Nanobody replacements against a bacterial HIT domain-containing protein

The target was a bacterial HIT domain-containing protein, with the sequence: MSYDVNNIFARILRQEIPCNKVFEDDKVLAFHDVHPKAPIHILIIPKGAYINFHDFHQHAEPETIIHLYKKVADIAEQFNLQQSGYRLITNCGVDGGQEVPHYHIHLVGGDKLGTAVGK

The starting nanobody, numbered sequentially along its chain, was: QVQLVESGGGLVQAGGSLRLSCAASGRTERVVTFGWFRQAPGKERESVAAIYTGSDTTHYADSVKGRFTISRDNSKNTVYLQMNSLKPEDTAVYYCAASNLVGSYGVSSFAYWGQGTQVTVSS

A model of the two together, with the target as the first chain:
Amino acid sequence: MSYDVNNIFARILRQEIPCNKVFEDDKVLAFHDVHPKAPIHILIIPKGAYINFHDFHQHAEPETIIHLYKKVADIAEQFNLQQSGYRLITNCGVDGGQEVPHYHIHLVGGDKLGTAVGK
Amino acid sequence: QVQLVESGGGLVQAGGSLRLSCAASGRTERVVTFGWFRQAPGKERESVAAIYTGSDTTHYADSVKGRFTISRDNSKNTVYLQMNSLKPEDTAVYYCAASNLVGSYGVSSFAYWGQGTQVTVSS
Repeated sequence: MSYDVNNIFARILRQEIPCNKVFEDDKVLAFHDVHPKAPIHILIIPKGAYINFHDFHQHAEPETIIHLYKKVADIAEQFNLQQSGYRLITNCGVDGGQEVPHYHIHLVGGDKLGTAVGK
Repeated sequence: QVQLVESGGGLVQAGGSLRLSCAASGRTERVVTFGWFRQAPGKERESVAAIYTGSDTTHYADSVKGRFTISRDNSKNTVYLQMNSLKPEDTAVYYCAASNLVGSYGVSSFAYWGQGTQVTVSS
């Protein structure tokens, strides 16, 4: 499957659609979800054209992979989630419920979260 | 690895036109952005134009809007810069560049660079 350059996160990265930015550097963008499922719901994405977790893990440089996950931790600390707790979610493919074909991690917290799957 | 080779530079009188070409080869399947940059003597390298491979959406520096056109031939992995109404201040070494990063036009966002081709516009 090829990367769709017209997906909504690609449009956000090109600044064609605004976002409520949390963090940005030359490899990573993080922003608030417009339909949050918890008081803190942040999307963290690499800027490279990767479709999902599998695509990212197989094709990104090791240094880029390390950088992304260090930034996830930094952002969680910025929002004081290290004490109260948080959940990291990435959906892959149809059964995983992936809706945007650009690799992203949901950082979710700020309240008690329900069960990981279902109800 | 992506290799980029520019051609088409030269000497031209003010008001004239040139067309630059950039041939991309190697592992180009993950390239999503091509760009043209230029560097005049004593100045920093600056973005001129960029094009996305999927949509062919383009971006131009204010100084070249309406005069320069970036385009590509998808079947041959070739990117072009048509330069019209050239001015002496357009004199620079022009570089082709490629990236797998979405949404960035600055020098730091491009990982692959050509050797450059000289454009000289005489007054």

All structures and outcomes reported here came from computed predictions, and no affinity was measured.

Round 1. The replacements R30K in CDR1 and N100L in CDR3 were a probable impairment to binding. In the starting design, the binder's Arg30 formed a salt bridge with the target's Asp55, hydrogen-bonded to the backbone of Ala49 and rested against His59. The binder's Asn100 paired backbone to backbone with the same Ala49 and hydrogen-bonded to the target's Tyr50. The variant could not be placed reliably on the target, so its contacts were unknown. Lysine retains the charge of arginine but lacks the broad guanidinium group that can serve several partners at once, and leucine has no polar side-chain atoms. Either loss may have mattered, and the starting design remained the running best.

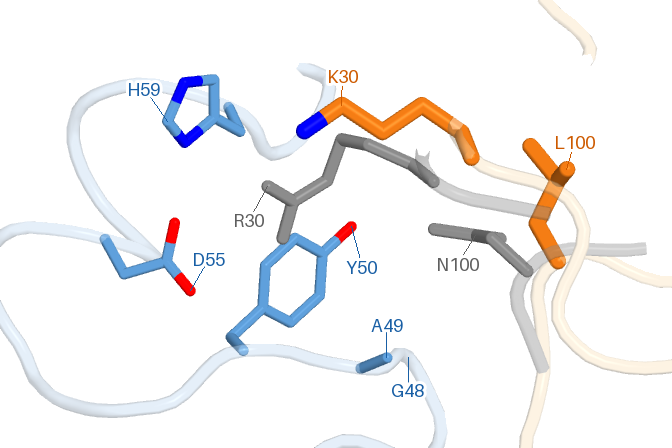
R30K and N100L near the target's Gly48, Ala49, Tyr50, Asp55 and His59, with old side chains in gray, new ones in orange and target residues in blue. Only one of the repeated predictions is pictured each time, with dashes for its possible hydrogen bonds; the text goes by what most predictions agree on, which may be fewer bonds.

Round 2. The binder with R30F in CDR1 and Y52N and G54S in CDR2 was predicted to be a weaker hit than the running best, and was dropped. No dependable model of the complex emerged. Phenylalanine at binder position 30 could not have supplied the salt bridge to the target's Asp55. The binder's Tyr52 had lain against the target's Arg14, and Gly54 had only grazed the target's Val5. The lost charge was a plausible cause, although it could not be separated from the CDR2 changes.

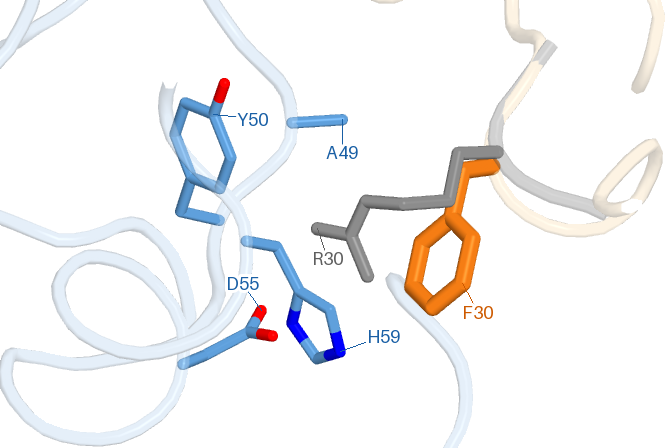
R30F beside the target's Ala49, Tyr50, Asp55 and His59.

Round 3. Together, G54A, S55G and T57N in CDR2 likely favored complex formation, and by a large margin. The binder's Ala54 brushed the target's Val5 just as glycine had, while Gly55 kept the faint contact of serine with the target's Asn6 and lost the one with Val5. The clearest difference was at binder position 57, where threonine had hardly reached the target's Glu16 and asparagine now settled against the helical Arg14. Glycine may also have let the loop turn more easily, but no single replacement could be credited. All three were carried forward.

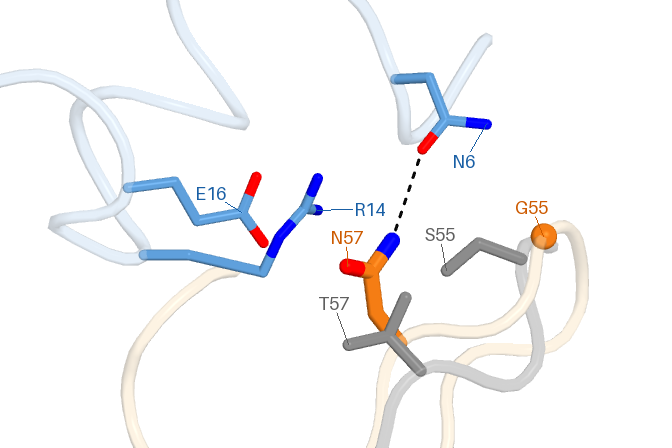
T57N and S55G with the target's Asn6, Arg14 and Glu16.

Round 4. Next to the running best, the variant with N100V and L101D in CDR3 was predicted to bind far worse. The binder's Val100 preserved the backbone pairing with the target's Ala49 but lost the hydrogen bond to Tyr50. Asp101 still lay against the target's Lys47, as leucine had, and added a salt bridge to the target's Lys27. Elsewhere, the binder's Asn57 came away from the target's Arg14. An exposed salt bridge often yields little once both charges have shed water, and this one apparently did not repay the loss of an amide at position 100 and a hydrophobic group at 101. Neither replacement was kept.

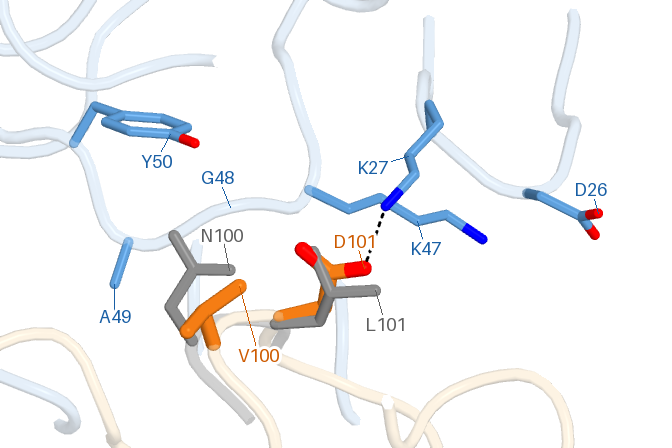
N100V and L101D among the target's Asp26, Lys27, Lys47, Gly48, Ala49 and Tyr50.

Round 5. The substitutions R30K, Y52W and L101E, one in each CDR, sharply reduced the predicted affinity and were discarded. The variant's position on the target was too uncertain to interpret. The binder's Arg30 had been engaging the target's Ala49, Tyr50, Asp55 and His59, a spread that lysine would struggle to match. Tryptophan added bulk where Tyr52 had met the target's Arg14, and glutamate put a charge where Leu101 had met the target's Lys47. Lysine at 30 and an acid at 101 had both appeared in earlier unfavorable variants, though never alone.

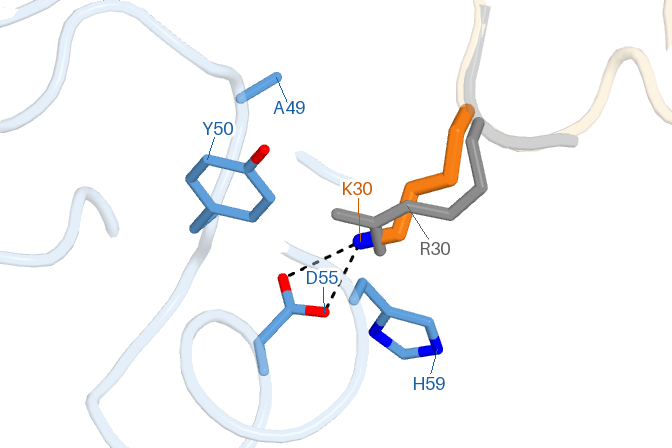
R30K with the target's Ala49, Tyr50, Asp55 and His59.

Round 6. The expectation for L101W and Y105H, both in CDR3, was that they greatly weakened binding. Again, no trustworthy arrangement of the two proteins was found. The binder's Leu101 had leaned on the target's Lys47, whereas Tyr105 had only skimmed the target's Arg14. A rigid indole may have been too large for the space beside Lys47, and could have disturbed the backbone bonds made by the binder residues on either side. A contribution from the histidine could not be excluded. The running best was unchanged.

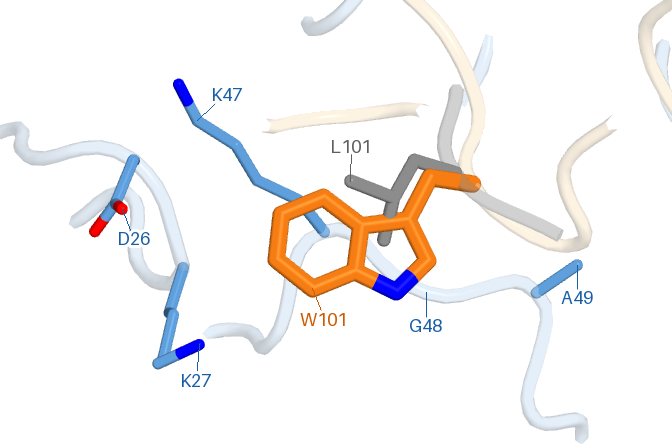
L101W near the target's Asp26, Lys27, Lys47, Gly48 and Ala49.

Round 7. The CDR1 pair E29D and T33V was a probable improvement against the target. Neither binder position made a lasting contact before or after, and the only difference at the interface was that the binder's Arg30 no longer rested on the target's Tyr50. The contacts therefore did not explain the gain. A shorter acid at 29 and a nonpolar group of similar shape at 33 might have altered how the loop was supported. Both replacements entered the running best.

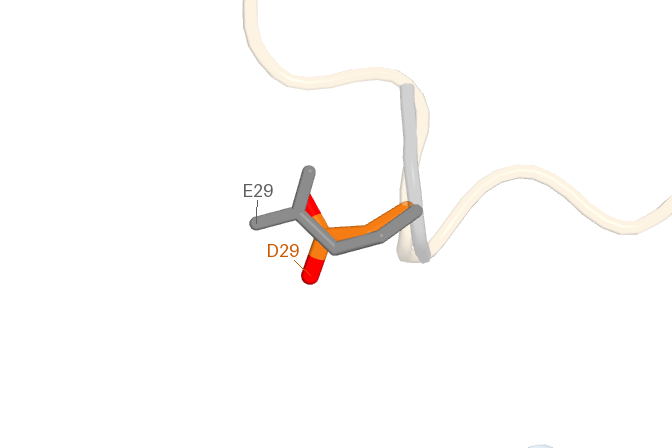
E29D in the binder, with no target residue close enough to be drawn.

Round 8. With Y52D and A54G in CDR2, the binder was a stronger predicted hit than the running best. The binder's Tyr52 had by now been touching the target's Val5 and Arg14, and the smaller Asp52 kept only Arg14, with a complementary charge but no salt bridge. The restored Gly54 lay lightly along the target's Val5, Asn6, Arg14 and Glu16. New hydrogen bonds joined the backbone of the binder's Gly55 to the target's Asn6, and the binder's Asn57 to the target's Glu16. In CDR1, Val32 shifted from the target's Val5 and Ala49 to Tyr3, and Arg30 left His59. Removing bulk seemed to let CDR2 sit closer to this polar patch, and both replacements were retained.

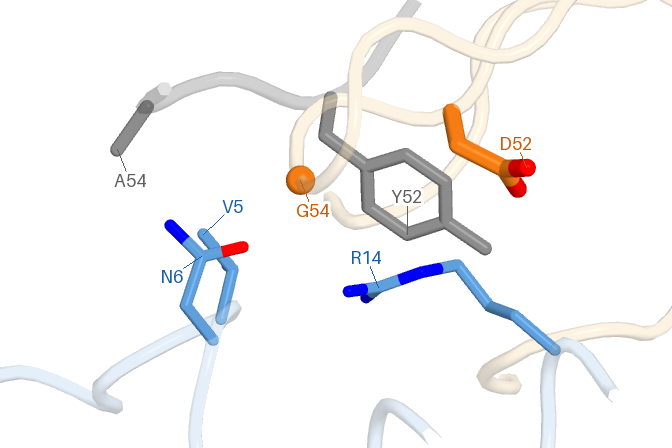
Y52D and A54G facing the target's Val5, Asn6 and Arg14.

Round 9. G54A in CDR2 and S104T in CDR3 likely left complex formation about where it had been. The methyl group of the binder's Ala54 turned a glancing contact with the target's Val5 into a firm one. Thr104 likewise pressed against the target's Lys47, where serine had only brushed Lys47 and Asp26. The binder's Arg30 also reached the target's Ile51, but the backbone of Gly55 lost its hydrogen bond to the target's Asn6. Added packing and lost bonding may have canceled out, and the running best stood.

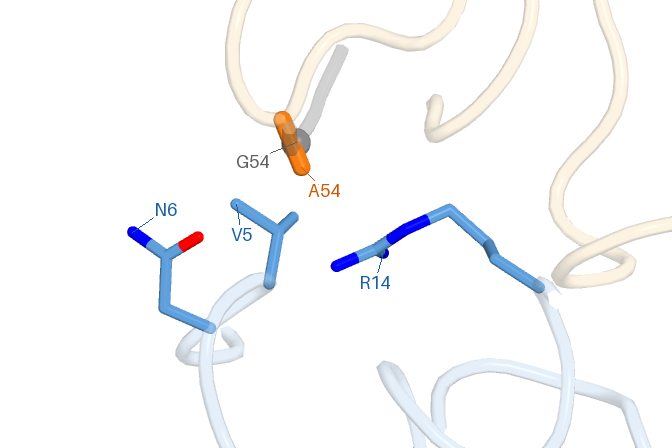
G54A alongside the target's Val5, Asn6 and Arg14.

Round 10. Compared with the running best, the variant carrying G54R in CDR2 and N100F and V102F in CDR3 bound far worse in the prediction, and was set aside. It yielded no credible bound structure. The binder's Val102 had nestled among the target's Tyr3, Ala10 and Leu13 while pairing with the backbone of Lys47, and phenylalanine may have overfilled that hydrophobic site. The ring at position 100 removed the amide from beside the target's Tyr50, and arginine at 54 brought bulk and like charge toward the target's Arg14. Any of these enlargements could have been responsible.

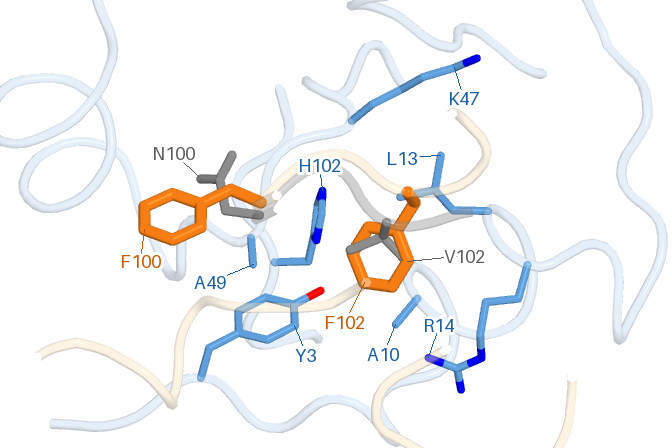
V102F and N100F with the target's Tyr3, Ala10, Leu13, Arg14, Lys47, Ala49 and His102.

Round 11. The substitutions G55S in CDR2 and Y105F in CDR3 lowered the modeled affinity and were not kept. The binder's Ser55 gave up the backbone hydrogen bond that glycine had made to the target's Asn6, and merely grazed Arg14 and Glu16. The bond from the binder's Asn57 to Glu16 also disappeared, and Phe105 lost the slight contact of tyrosine with the target's Arg14. In exchange, the binder's Asp52 formed a salt bridge with Arg14, its Arg27 hydrogen-bonded to the target's His59, and its Arg30 met the target's Ile51. That these gains fell short suggested that the glycine-containing CDR2 conformation was worth more, although the tyrosine hydroxyl had been removed too.

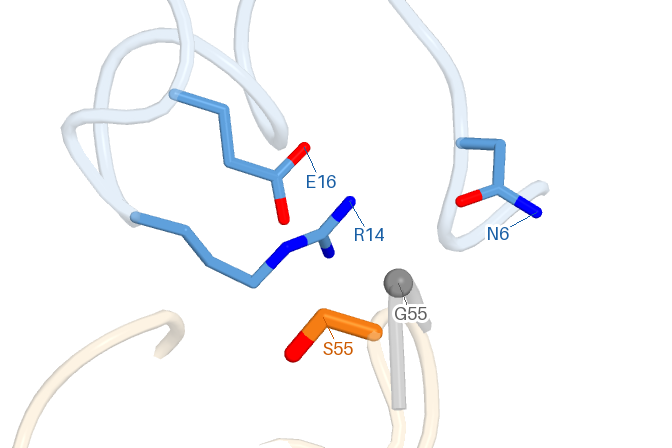
G55S near the target's Asn6, Arg14 and Glu16.

Round 12. The best guess for V32I in CDR1, D52E in CDR2 and V102E in CDR3 was that they weakened binding severely. The variant could not be positioned with any assurance, and was rejected. The first two replacements modestly lengthened binder side chains that had rested on the target's Tyr3 and Arg14, respectively. The third directed a carboxylate toward the nonpolar site formed by the target's Tyr3, Ala10 and Leu13. Burying an unpaired charge is costly, which made V102E the likeliest cause, though it was not tested alone.

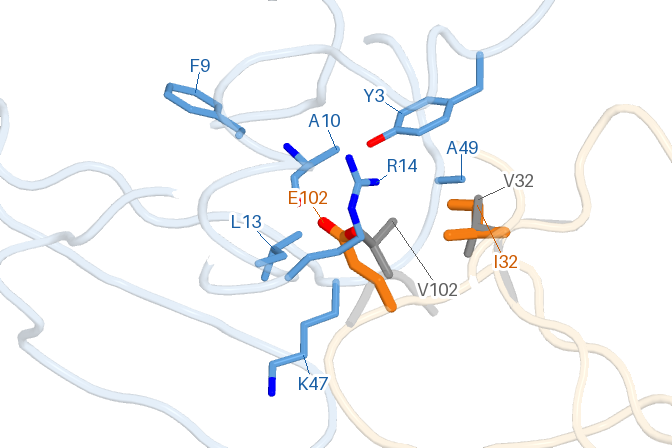
V102E and V32I, laid onto the earlier design's pose, with the target's Tyr3, Phe9, Ala10, Leu13, Arg14, Lys47 and Ala49.

Round 13. The neighboring CDR3 replacements L101I and V102L amounted to a probable improvement. The binder's Ile101 lay against the target's Lys47 as leucine had. Leu102 kept the contacts of valine with the target's Tyr3, Ala10 and Leu13, along with the backbone pairing to Lys47. Since the partners were unchanged, the gain could only be inferred to reflect a better fit. Leucine may have filled the site more fully, while the β-branched isoleucine may have favored an extended backbone. Both were carried forward.

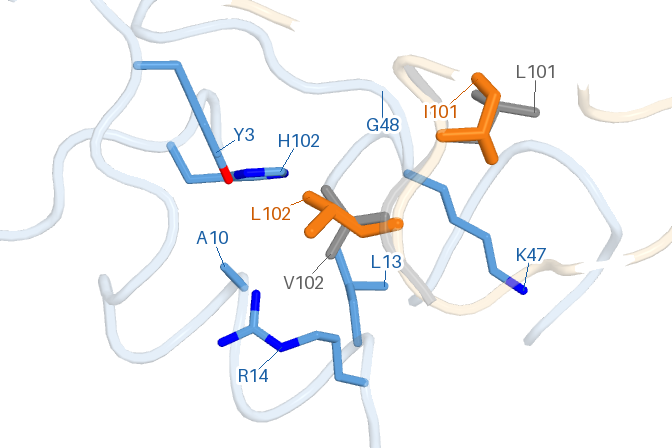
V102L and L101I with the target's Tyr3, Ala10, Leu13, Arg14, Lys47, Gly48 and His102.

Round 14. The binder bearing D29T and V32M in CDR1 came out as a weaker predicted hit than the running best. The binder's Asp29 had by this stage been skimming the target's Met1, Ser2 and Tyr3, whereas threonine made no steady contact. Met32 reached beyond Tyr3 to the target's Val5 and Ala49, and the binder's Leu102 also gained Ala49. The binder's Arg30 now lay against and hydrogen-bonded to the target's His59, but lost a hydrogen bond it had acquired to the backbone of Met1. The wider contact may have been outweighed by a looser hold on the target's N-terminus or by the cost of ordering a flexible methionine. The pair was not adopted.

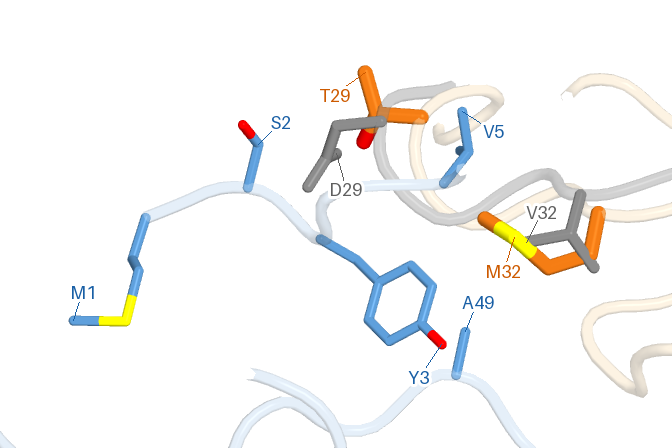
D29T and V32M beside the target's Met1, Ser2, Tyr3, Val5 and Ala49.

Round 15. N100T and L102S in CDR3 likely disfavored complex formation, and strongly so. Both binder positions kept their backbone pairing, with the target's Ala49 and Lys47 respectively, and Asn100 had already ceased to bond with the target's Tyr50. Ser102, however, touched Leu13 without reaching Tyr3 or Ala10. The binder's Arg30 again traded its bond to the target's Met1 for contact with His59. A small polar side chain probably left the hydrophobic site underfilled, although threonine at 100 may have shared the blame. Neither replacement was retained.

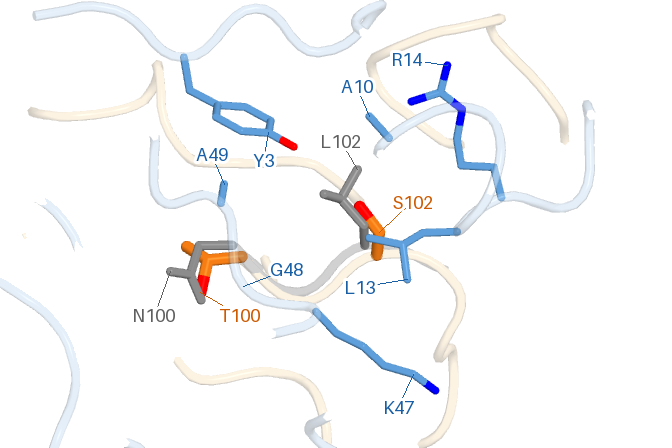
L102S and N100T with the target's Tyr3, Ala10, Leu13, Arg14, Lys47, Gly48 and Ala49.

The best design overall was that of round 13, which had a confidently modeled interface and was predicted to bind far better than the start. It carried E29D, T33V, Y52D, S55G, T57N, L101I and V102L, and its sequence was: QVQLVESGGGLVQAGGSLRLSCAASGRTDRVVVFGWFRQAPGKERESVAAIDTGGDNTHYADSVKGRFTISRDNSKNTVYLQMNSLKPEDTAVYYCAASNILGSYGVSSFAYWGQGTQVTVSS

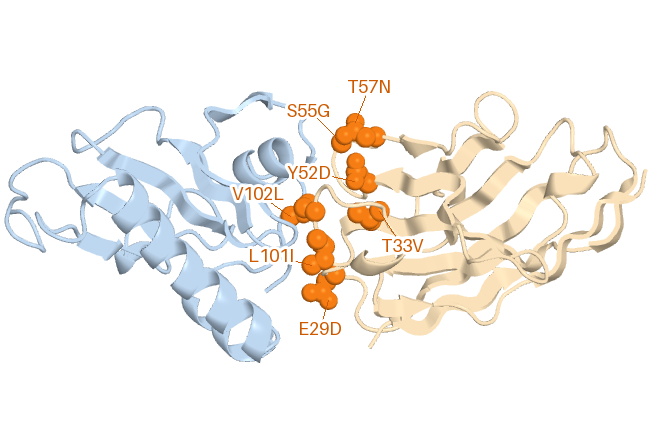
The whole final complex, with the target in pale blue, the binder in pale orange and the side chains that differ from the start as orange spheres.

The predictions favored a CDR3 that paired its backbone with the target's Ala49 and Lys47 through binder positions 100 and 102. They preferred asparagine at 100, a medium aliphatic residue such as isoleucine at 101 against Lys47, and leucine at 102 among the target's Tyr3, Ala10 and Leu13. In CDR1 they favored Arg30, bridging to the target's Asp55 and bonding to the backbones of Met1 and Ala49, with a compact Val32 on Tyr3 and with Asp29 and Val33 nearby. In CDR2 they favored small or polar residues: Asp52 against the target's Arg14, Gly54 and Gly55 making backbone hydrogen bonds to Arg14 and Asn6, and Asn57 bonding to Glu16. Alanine also appeared tolerable at 54.

Because replacements were always made in combination, the warnings applied less certainly to any one residue. The predictions disfavored variants that replaced the binder's Arg30 or Asn100, put acidic or aromatic side chains at 101 or 102, or shrank 102 to serine. New salt bridges and wider contact did not in themselves improve predicted binding, and the better designs were those that kept a well-fitted aliphatic CDR3 between the polar contacts of the other two loops.